Design review: an antibody Fv against a cupin barrel protein

A glutamate in a loop just beyond the end of a strand marks this site on the Cupin 2 conserved barrel domain protein. The starting Fv rests two CDR-H2 side chains against it, lays CDR-H3 along the strand, and reaches a helix and further strands with VL.

Target sequence: MHRDEFLAALSSEGFNEVVTVTREPNVALDLHAHPFEAKALILEGNLTIRTGRTDDDARTYSAGDVFHLAANIEHSEQYGPEGVSYLVGRK

Starting Fv: VH: QVQLVQSGAEVKKPGASVKVSCKASGYNFIIGAIHWVRQAPGQGLEWMGEIYPQTGHTNYNEKFNTRVTMTRDTSTSTVYMELSSLRSEDTAVYYCVLNKDGPDEPPTTYWGQGTTVTVSS VL: DIQLTQSPSFLSASVGDRVTITCSASTSIHIIEWYQQKPGKAPKLLIYTNSILQSGVPSRFSGSGSGTEFTLTISSLQPEDFATYYCHQRRLGLHTFGQGTKLEIK

Here is the predicted structure of the unmutated complex.
Amino acid sequence: MHRDEFLAALSSEGFNEVVTVTREPNVALDLHAHPFEAKALILEGNLTIRTGRTDDDARTYSAGDVFHLAANIEHSEQYGPEGVSYLVGRK
Amino acid sequence: QVQLVQSGAEVKKPGASVKVSCKASGYNFIIGAIHWVRQAPGQGLEWMGEIYPQTGHTNYNEKFNTRVTMTRDTSTSTVYMELSSLRSEDTAVYYCVLNKDGPDEPPTTYWGQGTTVTVSS
Amino acid sequence: DIQLTQSPSFLSASVGDRVTITCSASTSIHIIEWYQQKPGKAPKLLIYTNSILQSGVPSRFSGSGSGTEFTLTISSLQPEDFATYYCHQRRLGLHTFGQGTKLEIK
């Protein structure tokens, strides 16, 4: 998905706050949750999100991929060997 | 409130080294990268590199890669930029910069007050 | 390396004018920021993520563009807007500033 297409989708779906996130290589963020719904477009690098306790619950997102997390969903994050940057809308 | 306080002005001779410190406060120091940006008199902004305080991971502008070293001390919430083999064209104001970005709040930036480094014979 | 070229490098305009500054990238980039720098001061972030105003920035400032071409627009120039403006790109591990656009008020 291209940036402009993604931003238009965010606007139409009521995601009013858009931020940029950049993370260093090979770091993990332990299990946590957010009180907001998040929808994100990966710009560079990759990010693995785990929403459960098994490897089948893990998904890796690369440039052009979109991920979507409902509010209060517990997850962990693993940043790839080049780091990751992404745009995220919140509501 | 977030503050970046840099060490004082330096006067150096060509061939020497300089080490500028940047003490951070008012946020969780290990979150986010600290960048170094310089500005020669009457010139534009030049990105020198970055350090991630949590891991010590660095990325350097290729122009400085053989001469710059960035380090941090998490116990004092301080980052350092050392530039070696100084030349007259290294005369500039050196800034440390925090790009505070993350999924929880809008991005913002904080700039240190700048450190003037003068290289003259 | 990624180069950012700003146009014009120097601009003289009157209070009330609409001003547009362009930033051209040597390759496609995702994220551009715009900074304002007044003499003797550190730069101030105006626009992040291509088009989003930083908190406290007047609504007369706007950003647009994608790919290799980006613009900063001031819709009605005010006396306090004379400054040098920089575009900045944030590729992983490699940041670049444009050479700057010095805006003077007539």
């Amino acid at each position: 998905m291209h940036r402009d297409e993604f931003l238009a989708a965010l606007s139409s779906e009521g995601f009013n706050e858009v931020v940029t996130v950049t993370r260093e290589p090979n770091v993990a963020l332990d299990l946590h949750a957010h009180p907001f719904e998040a929808k994100a477009l990966i710009l560079e690098g990759n990010l693995t999100i785990r929403t459960g306790r098994t490897d089948d619950d893990a998904r890796t997102y690369s440039a052009g991929d979109v991920f979507h997390l409902a509010a209060n969903i517990e997850h962990s994050e693993q940043y790839g060997p080049e780091g990751v940057s992404y745009l995220v809308g919140r509501k | 409130q977030v503050q970046l306080v840099q060490s004082g002005a330096e006067v150096k001779k060509p061939g020497a080294s300089v080490k500028v410190s940047c003490k951070a406060s008012g946020y969780n120091f290990i979150i986010g990268a600290i960048h170094w940006v310089r500005q020669a008199p009457g010139q534009g902004l030049e990105w020198m590199g970055e350090i991630y305080p949590q891991t010590g991971h660095t990325n350097y502008n290729e122009k400085f890669n053989t001469r710059v070293t960035m380090t941090r001390d998490t116990s004092t919430s301080t980052v350092y930029m050392e530039l070696s083999s100084l030349r007259s064209e290294d005369t500039a104001v050196y800034y440390c910069v925090l790009n505070k970005d993350g999924p929880d709040e809008p991005p913002t930036t904080y700039w240190g007050q700048g450190t003037t480094v003068t290289v003259s014979s | 390396d990624i180069q950012l070229t700003q146009s014009p490098s120097f601009l003289s305009a009157s209070v009330g004018d609409r001003v547009t500054i362009t930033c051209s990238a040597s390759t496609s980039i995702h994220i551009i920021e715009w900074y304002q720098q007044k003499p003797g001061k550190a730069p101030k972030l105006l626009i992040y993520t291509n088009s989003i105003l930083q908190s406290g920035v007047p609504s007369r400032f706007s950003g647009s563009g994608s790919g290799t071409e980006f613009t900063l627009t001031i819709s009605s120039l005010q006396p306090e807007d004379f400054a040098t403006y920089y575009c900045h790109q944030r590729r992983l591990g490699l940041h670049t500033f444009g050479q700057g656009t010095k805006l003077e008020i007539k």

All structures here are modeled, and every effect on binding is a prediction rather than a measurement. Binder residues carry VH or VL, and residues without a prefix belong to the target. Numbering is sequential along each chain and follows no antibody scheme. Each design is compared with the parent sequence, the best one up to that point.

Design 1. VH P103->G and VL L92->E alter both CDR3 loops. The proline lies against V21 with a backbone hydrogen bond to R90, while the leucine touches E44, G83, V84 and S85 and bonds to E44 through its backbone. One would expect this variant to bind far more weakly than the parent sequence, so it is dropped. The model cannot place it reliably. Glycine may loosen its loop and E44 may repel the new glutamate, but the effects cannot be separated.

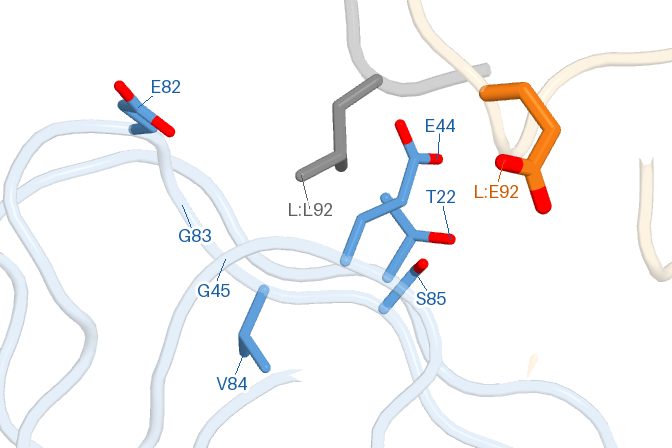
VL L92->E laid onto the parent pose near E44, G83, V84 and S85, with the old side chain gray, the new one orange and target residues blue. The close-ups each come from a single predicted structure, whose polar contacts are dashed; the discussion ignores those that don't recur across predictions.

Design 2. VH Y52->W enlarges a CDR-H2 ring that rests on E24. Carrying it, the Fv is probably a much stronger binder, and it becomes the parent sequence. The indole spans T22, R23 and E24. Although VH T55 leaves E24, VH D101 gains contact with V21, a hydrogen bond to the T22 backbone and a salt bridge with R23. Broader coverage and a better-seated CDR-H3 plausibly both contribute.

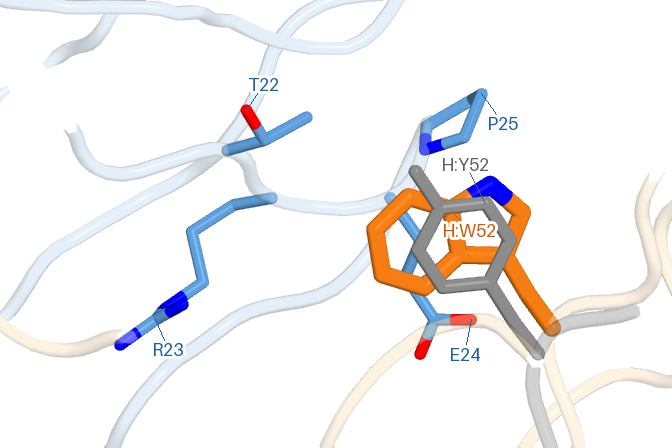
VH Y52->W beside T22, R23, E24 and P25.

Design 3. VL N50->D puts a charge on a CDR-L2 residue that leans on R3 in the target's helix. The mutation likely favors complex formation and is kept. Aspartate forms a salt bridge with R3 at almost no change in size. That pairing apparently outweighs losses among the shifting contacts nearby, including the hydrogen bonds from VL T49 to R3 and T20.

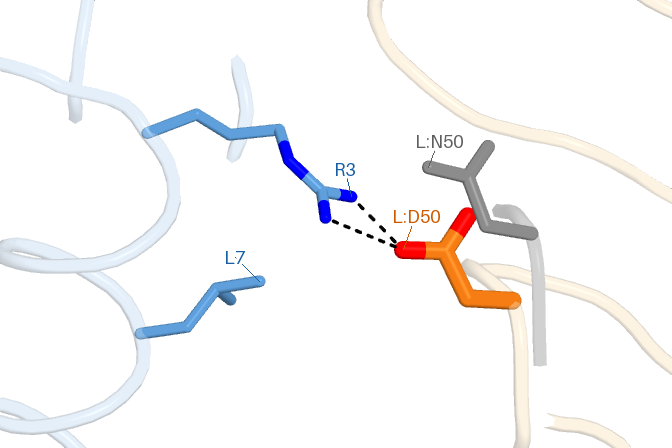
VL N50->D beside R3 and L7.

Design 4. VH D101->S shortens the CDR-H3 residue that touches V21, bonds to the T22 backbone and pairs with R23. Against the parent sequence, the prediction comes out worse, so aspartate stays. Serine bonds to the T20 backbone and keeps a main-chain bond to R23, but this seems a poor exchange for the salt bridge and the V21 and T22 contacts.

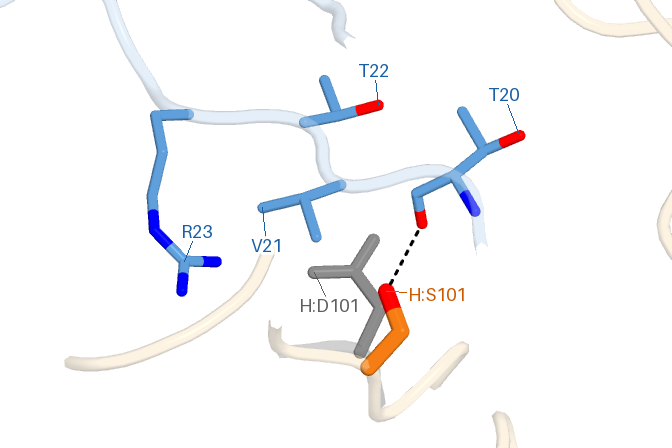
VH D101->S beside T20, V21, T22 and R23.

Design 5. VH P107->K replaces a CDR-H3 proline seated on V19. The probable effect on binding is a large impairment, and the mutation is dropped. Lysine only grazes E17 and V19, and VL T49 loses its bond to the V18 backbone, though a few contacts appear elsewhere. A compact, rigid ring presumably suits the valine and holds the loop better than a long charged chain.

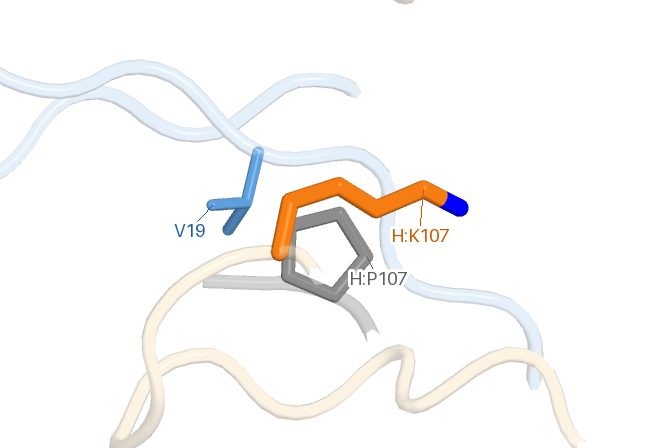
VH P107->K beside V19.

Design 6. VH W52->R and VH D101->F replace the indole covering T22 through E24 and the aspartate paired with R23. In the prediction, this mutant looks like a long step backward, and neither mutation is kept. No dependable pose emerges, so contacts cannot explain the result. Losing the indole, losing the acid or both could be responsible.

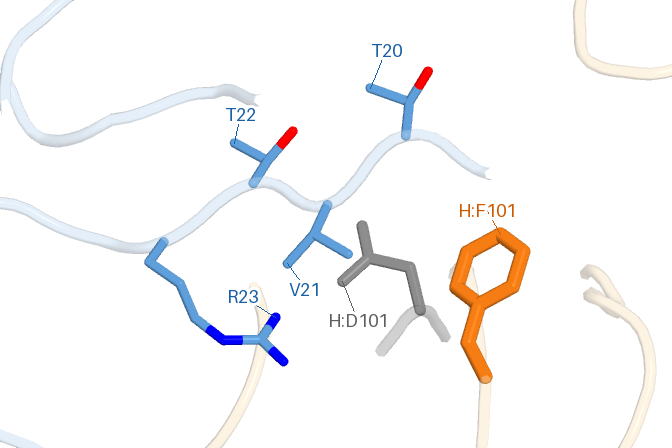
VH D101->F laid onto the parent pose near T20, V21, T22 and R23.

Design 7. VH W52->L alone puts a branched aliphatic side chain where the indole meets T22, R23 and E24. One would expect much weaker binding than with the parent sequence, so tryptophan stays. The modeled placement is again uncertain. The result suggests that hydrophobicity is insufficient here without a broad, flat ring.

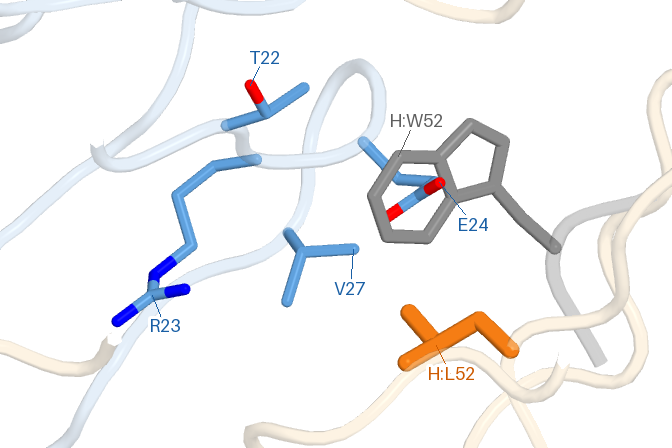
VH W52->L beside T22, R23, E24 and V27.

Design 8. VH Q54->R changes a CDR-H2 glutamine that skims E24 and V27, and VH N99->F changes a residue with no lasting target contact. With both, the Fv is probably a stronger binder, and both enter the parent sequence. Arginine lies against E24 and V27 and forms a salt bridge with E24, while phenylalanine still makes no consistent contact. The charge pair is the visible explanation, but an indirect contribution from phenylalanine remains possible.

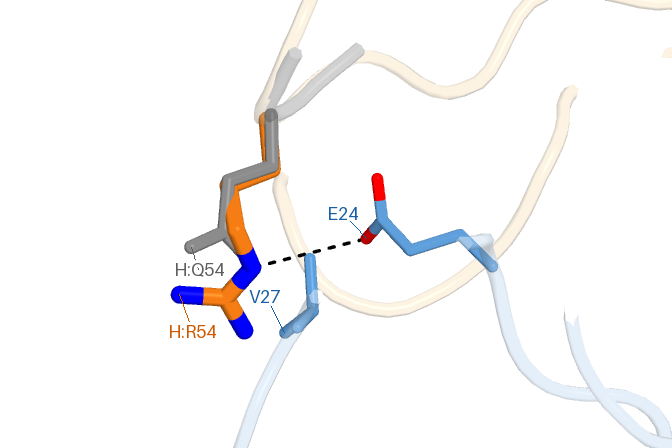
VH Q54->R beside E24 and V27.

Design 9. VH P103->S and VH D104->N change neighboring CDR-H3 residues that now rest on V88 and F36, respectively. Together they likely disfavor complex formation, and they are dropped. Serine bonds to R23, and both its backbone and that of VH G102 bond to R90, but asparagine only brushes H34, F36 and R90. The added hydrogen bonds may not repay the lost packing, rigidity or charge.

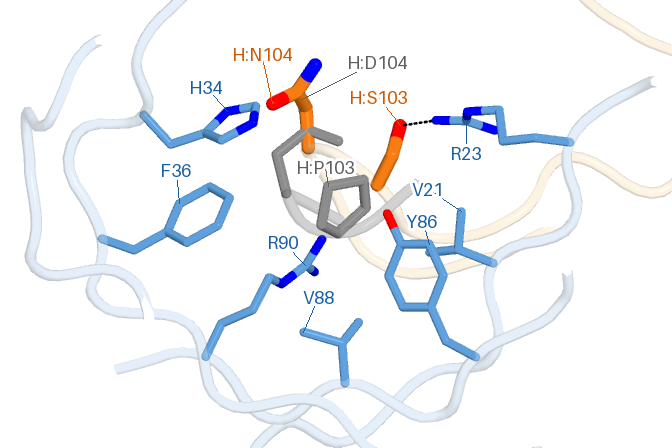
VH P103->S and VH D104->N among R23, H34, F36, V88 and R90.

Design 10. VH D101->V puts a nonpolar branch in place of the acid engaging V21, T22 and R23. Predicted binding is worse, and the parent sequence stands. Valine scarcely reaches T20 and V21, while VH D104 comes off F36 and VH P107 off V19. The aspartate's polar bonds therefore seem to help seat the rest of CDR-H3.

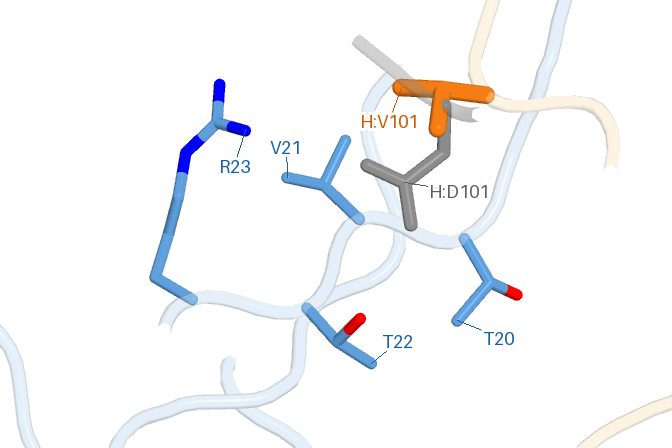
VH D101->V beside T20, V21, T22 and R23.

Design 11. VH I31->L swaps isomers at a CDR-H1 position in marginal contact with E24. On this target it is a probable wash, so isoleucine stays. Leucine makes no persistent contact, and there was presumably little to lose at this edge of the interface.

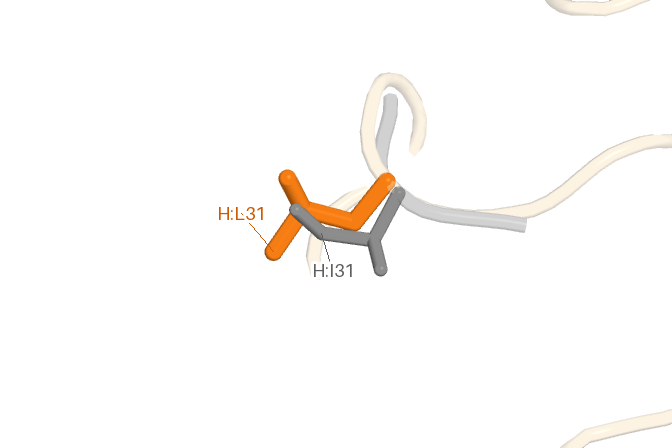
VH I31->L, with no target residue close enough to be drawn.

Design 12. VH R54->D reverses the charge paired with E24, and VL Y48->H replaces a framework tyrosine that bonds to E17 and rests on V19. As modeled, this mutant looks like a step backward and is set aside. Aspartate sits near the like-charged E24, histidine merely grazes V18, and VL T49 loses its bond to the V18 backbone. Repulsion and a looser hold on the strand could both contribute.

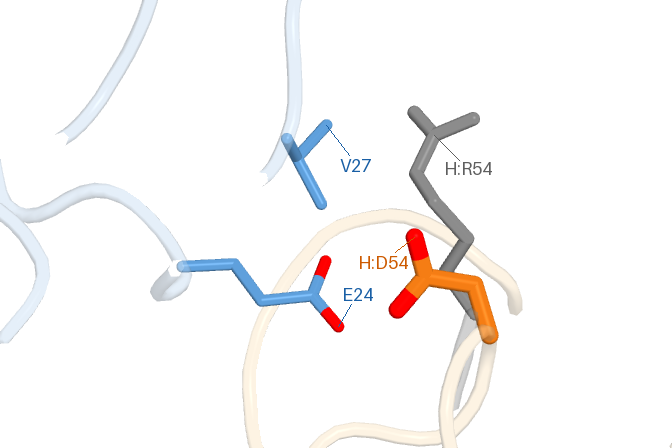
VH R54->D beside E24 and V27.

Design 13. VL Y48->K removes the same tyrosine from E17 and V19, while VL L92->I reshapes the leucine on E44, V84 and S85. One would expect this variant to bind more weakly than the parent sequence, which is retained. Isoleucine preserves the leucine's contacts, but lysine finds no stable partner, even in E17, and VL T49 lets go of V18. This points toward the lost tyrosine, although the pair does not isolate it.

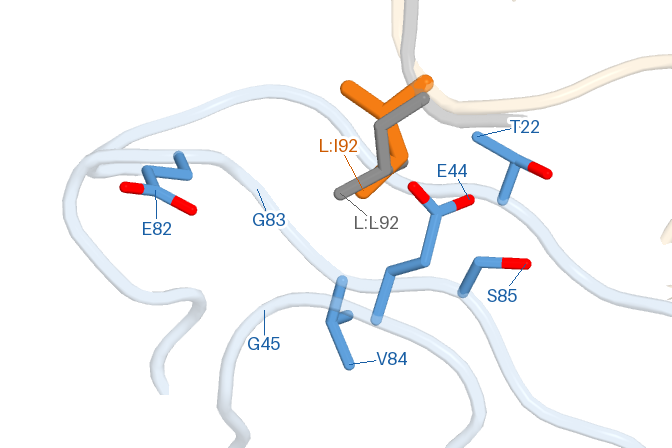
VL L92->I beside E44, G83, V84 and S85.

Design 14. VL Y48->M alone replaces the phenol on E17 and V19 with a flexible nonpolar chain. Carrying it, the Fv is probably a weaker binder, so tyrosine stays. Methionine does not settle on the target, and VL T49 again loses V18, as with histidine and lysine. Tyrosine's ring and hydroxyl apparently secure both its own contacts and its neighbor's.

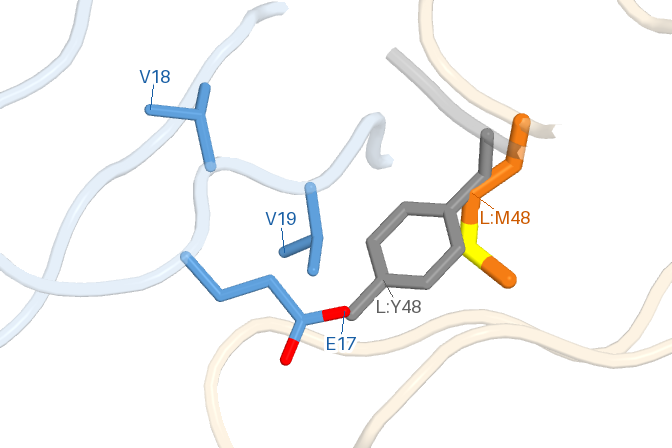
VL Y48->M beside E17, V18 and V19.

Design 15. VH T55->G removes a side chain now hydrogen-bonded to E24, and VH D101->N neutralizes the partner of R23. The pair likely disfavors complex formation and is dropped. Glycine makes no steady contact, asparagine only skims T20 through R23, and VH H57 comes off P25. Either mutation may be responsible, though the result fits the need for negative charge suggested by the other VH D101 variants.

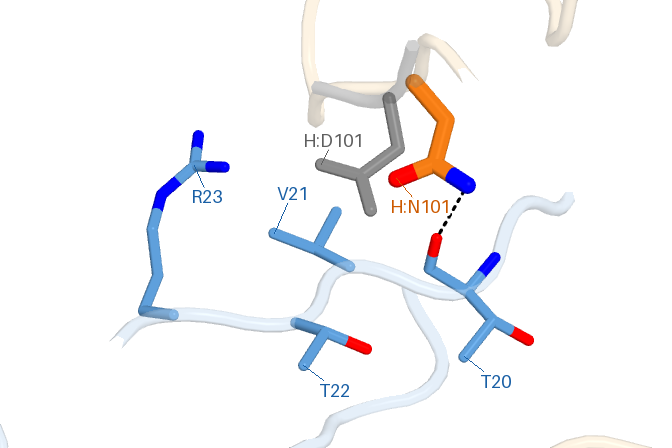
VH D101->N beside T20, V21, T22 and R23.

The best sequence overall is design 8, which carries VH Y52->W, VH Q54->R, VH N99->F and VL N50->D. It is predicted to bind far better than the starting Fv, and its interface is modeled with confidence.

Final Fv: VH: QVQLVQSGAEVKKPGASVKVSCKASGYNFIIGAIHWVRQAPGQGLEWMGEIWPRTGHTNYNEKFNTRVTMTRDTSTSTVYMELSSLRSEDTAVYYCVLFKDGPDEPPTTYWGQGTTVTVSS VL: DIQLTQSPSFLSASVGDRVTITCSASTSIHIIEWYQQKPGKAPKLLIYTDSILQSGVPSRFSGSGSGTEFTLTISSLQPEDFATYYCHQRRLGLHTFGQGTKLEIK

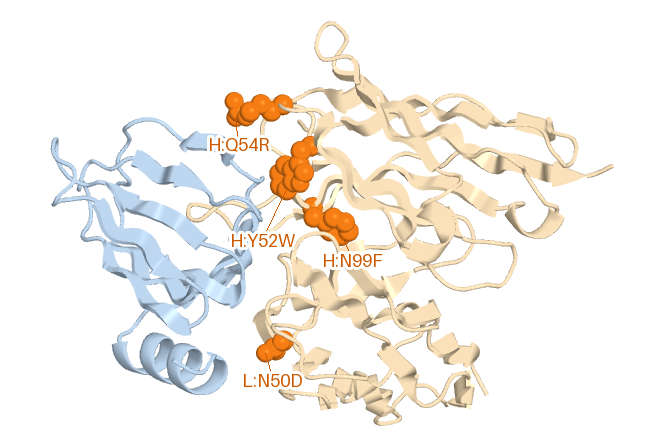
The final complex, with the target pale blue, the binder pale orange and side chains that differ from the start as orange spheres.

The predictions favor a binder that follows the target from E17 to V27 and meets its charges with opposite ones. In CDR-H2, that means a broad aromatic at VH 52 across T22 through E24, probably supported by arginine at VH 54 and a hydroxyl at VH 55 facing E24. In CDR-H3, they favor aspartate at VH 101 for R23 and proline at VH 107 on V19. VH P103 and VH D104 also appear worth keeping, though that evidence comes from paired mutations.

On VL, the models favor an acid at VL 50 for R3 and the framework tyrosine at VL 48 for E17 and V19. A branched nonpolar residue at VL 92 covers E44, V84 and S85. The predictions argue against neutralizing VH D101, giving up the rings of VH W52 or VL Y48, and replacing the contacting CDR-H3 prolines with flexible residues. Less certainly, they also argue against placing an acid beside E24 or E44.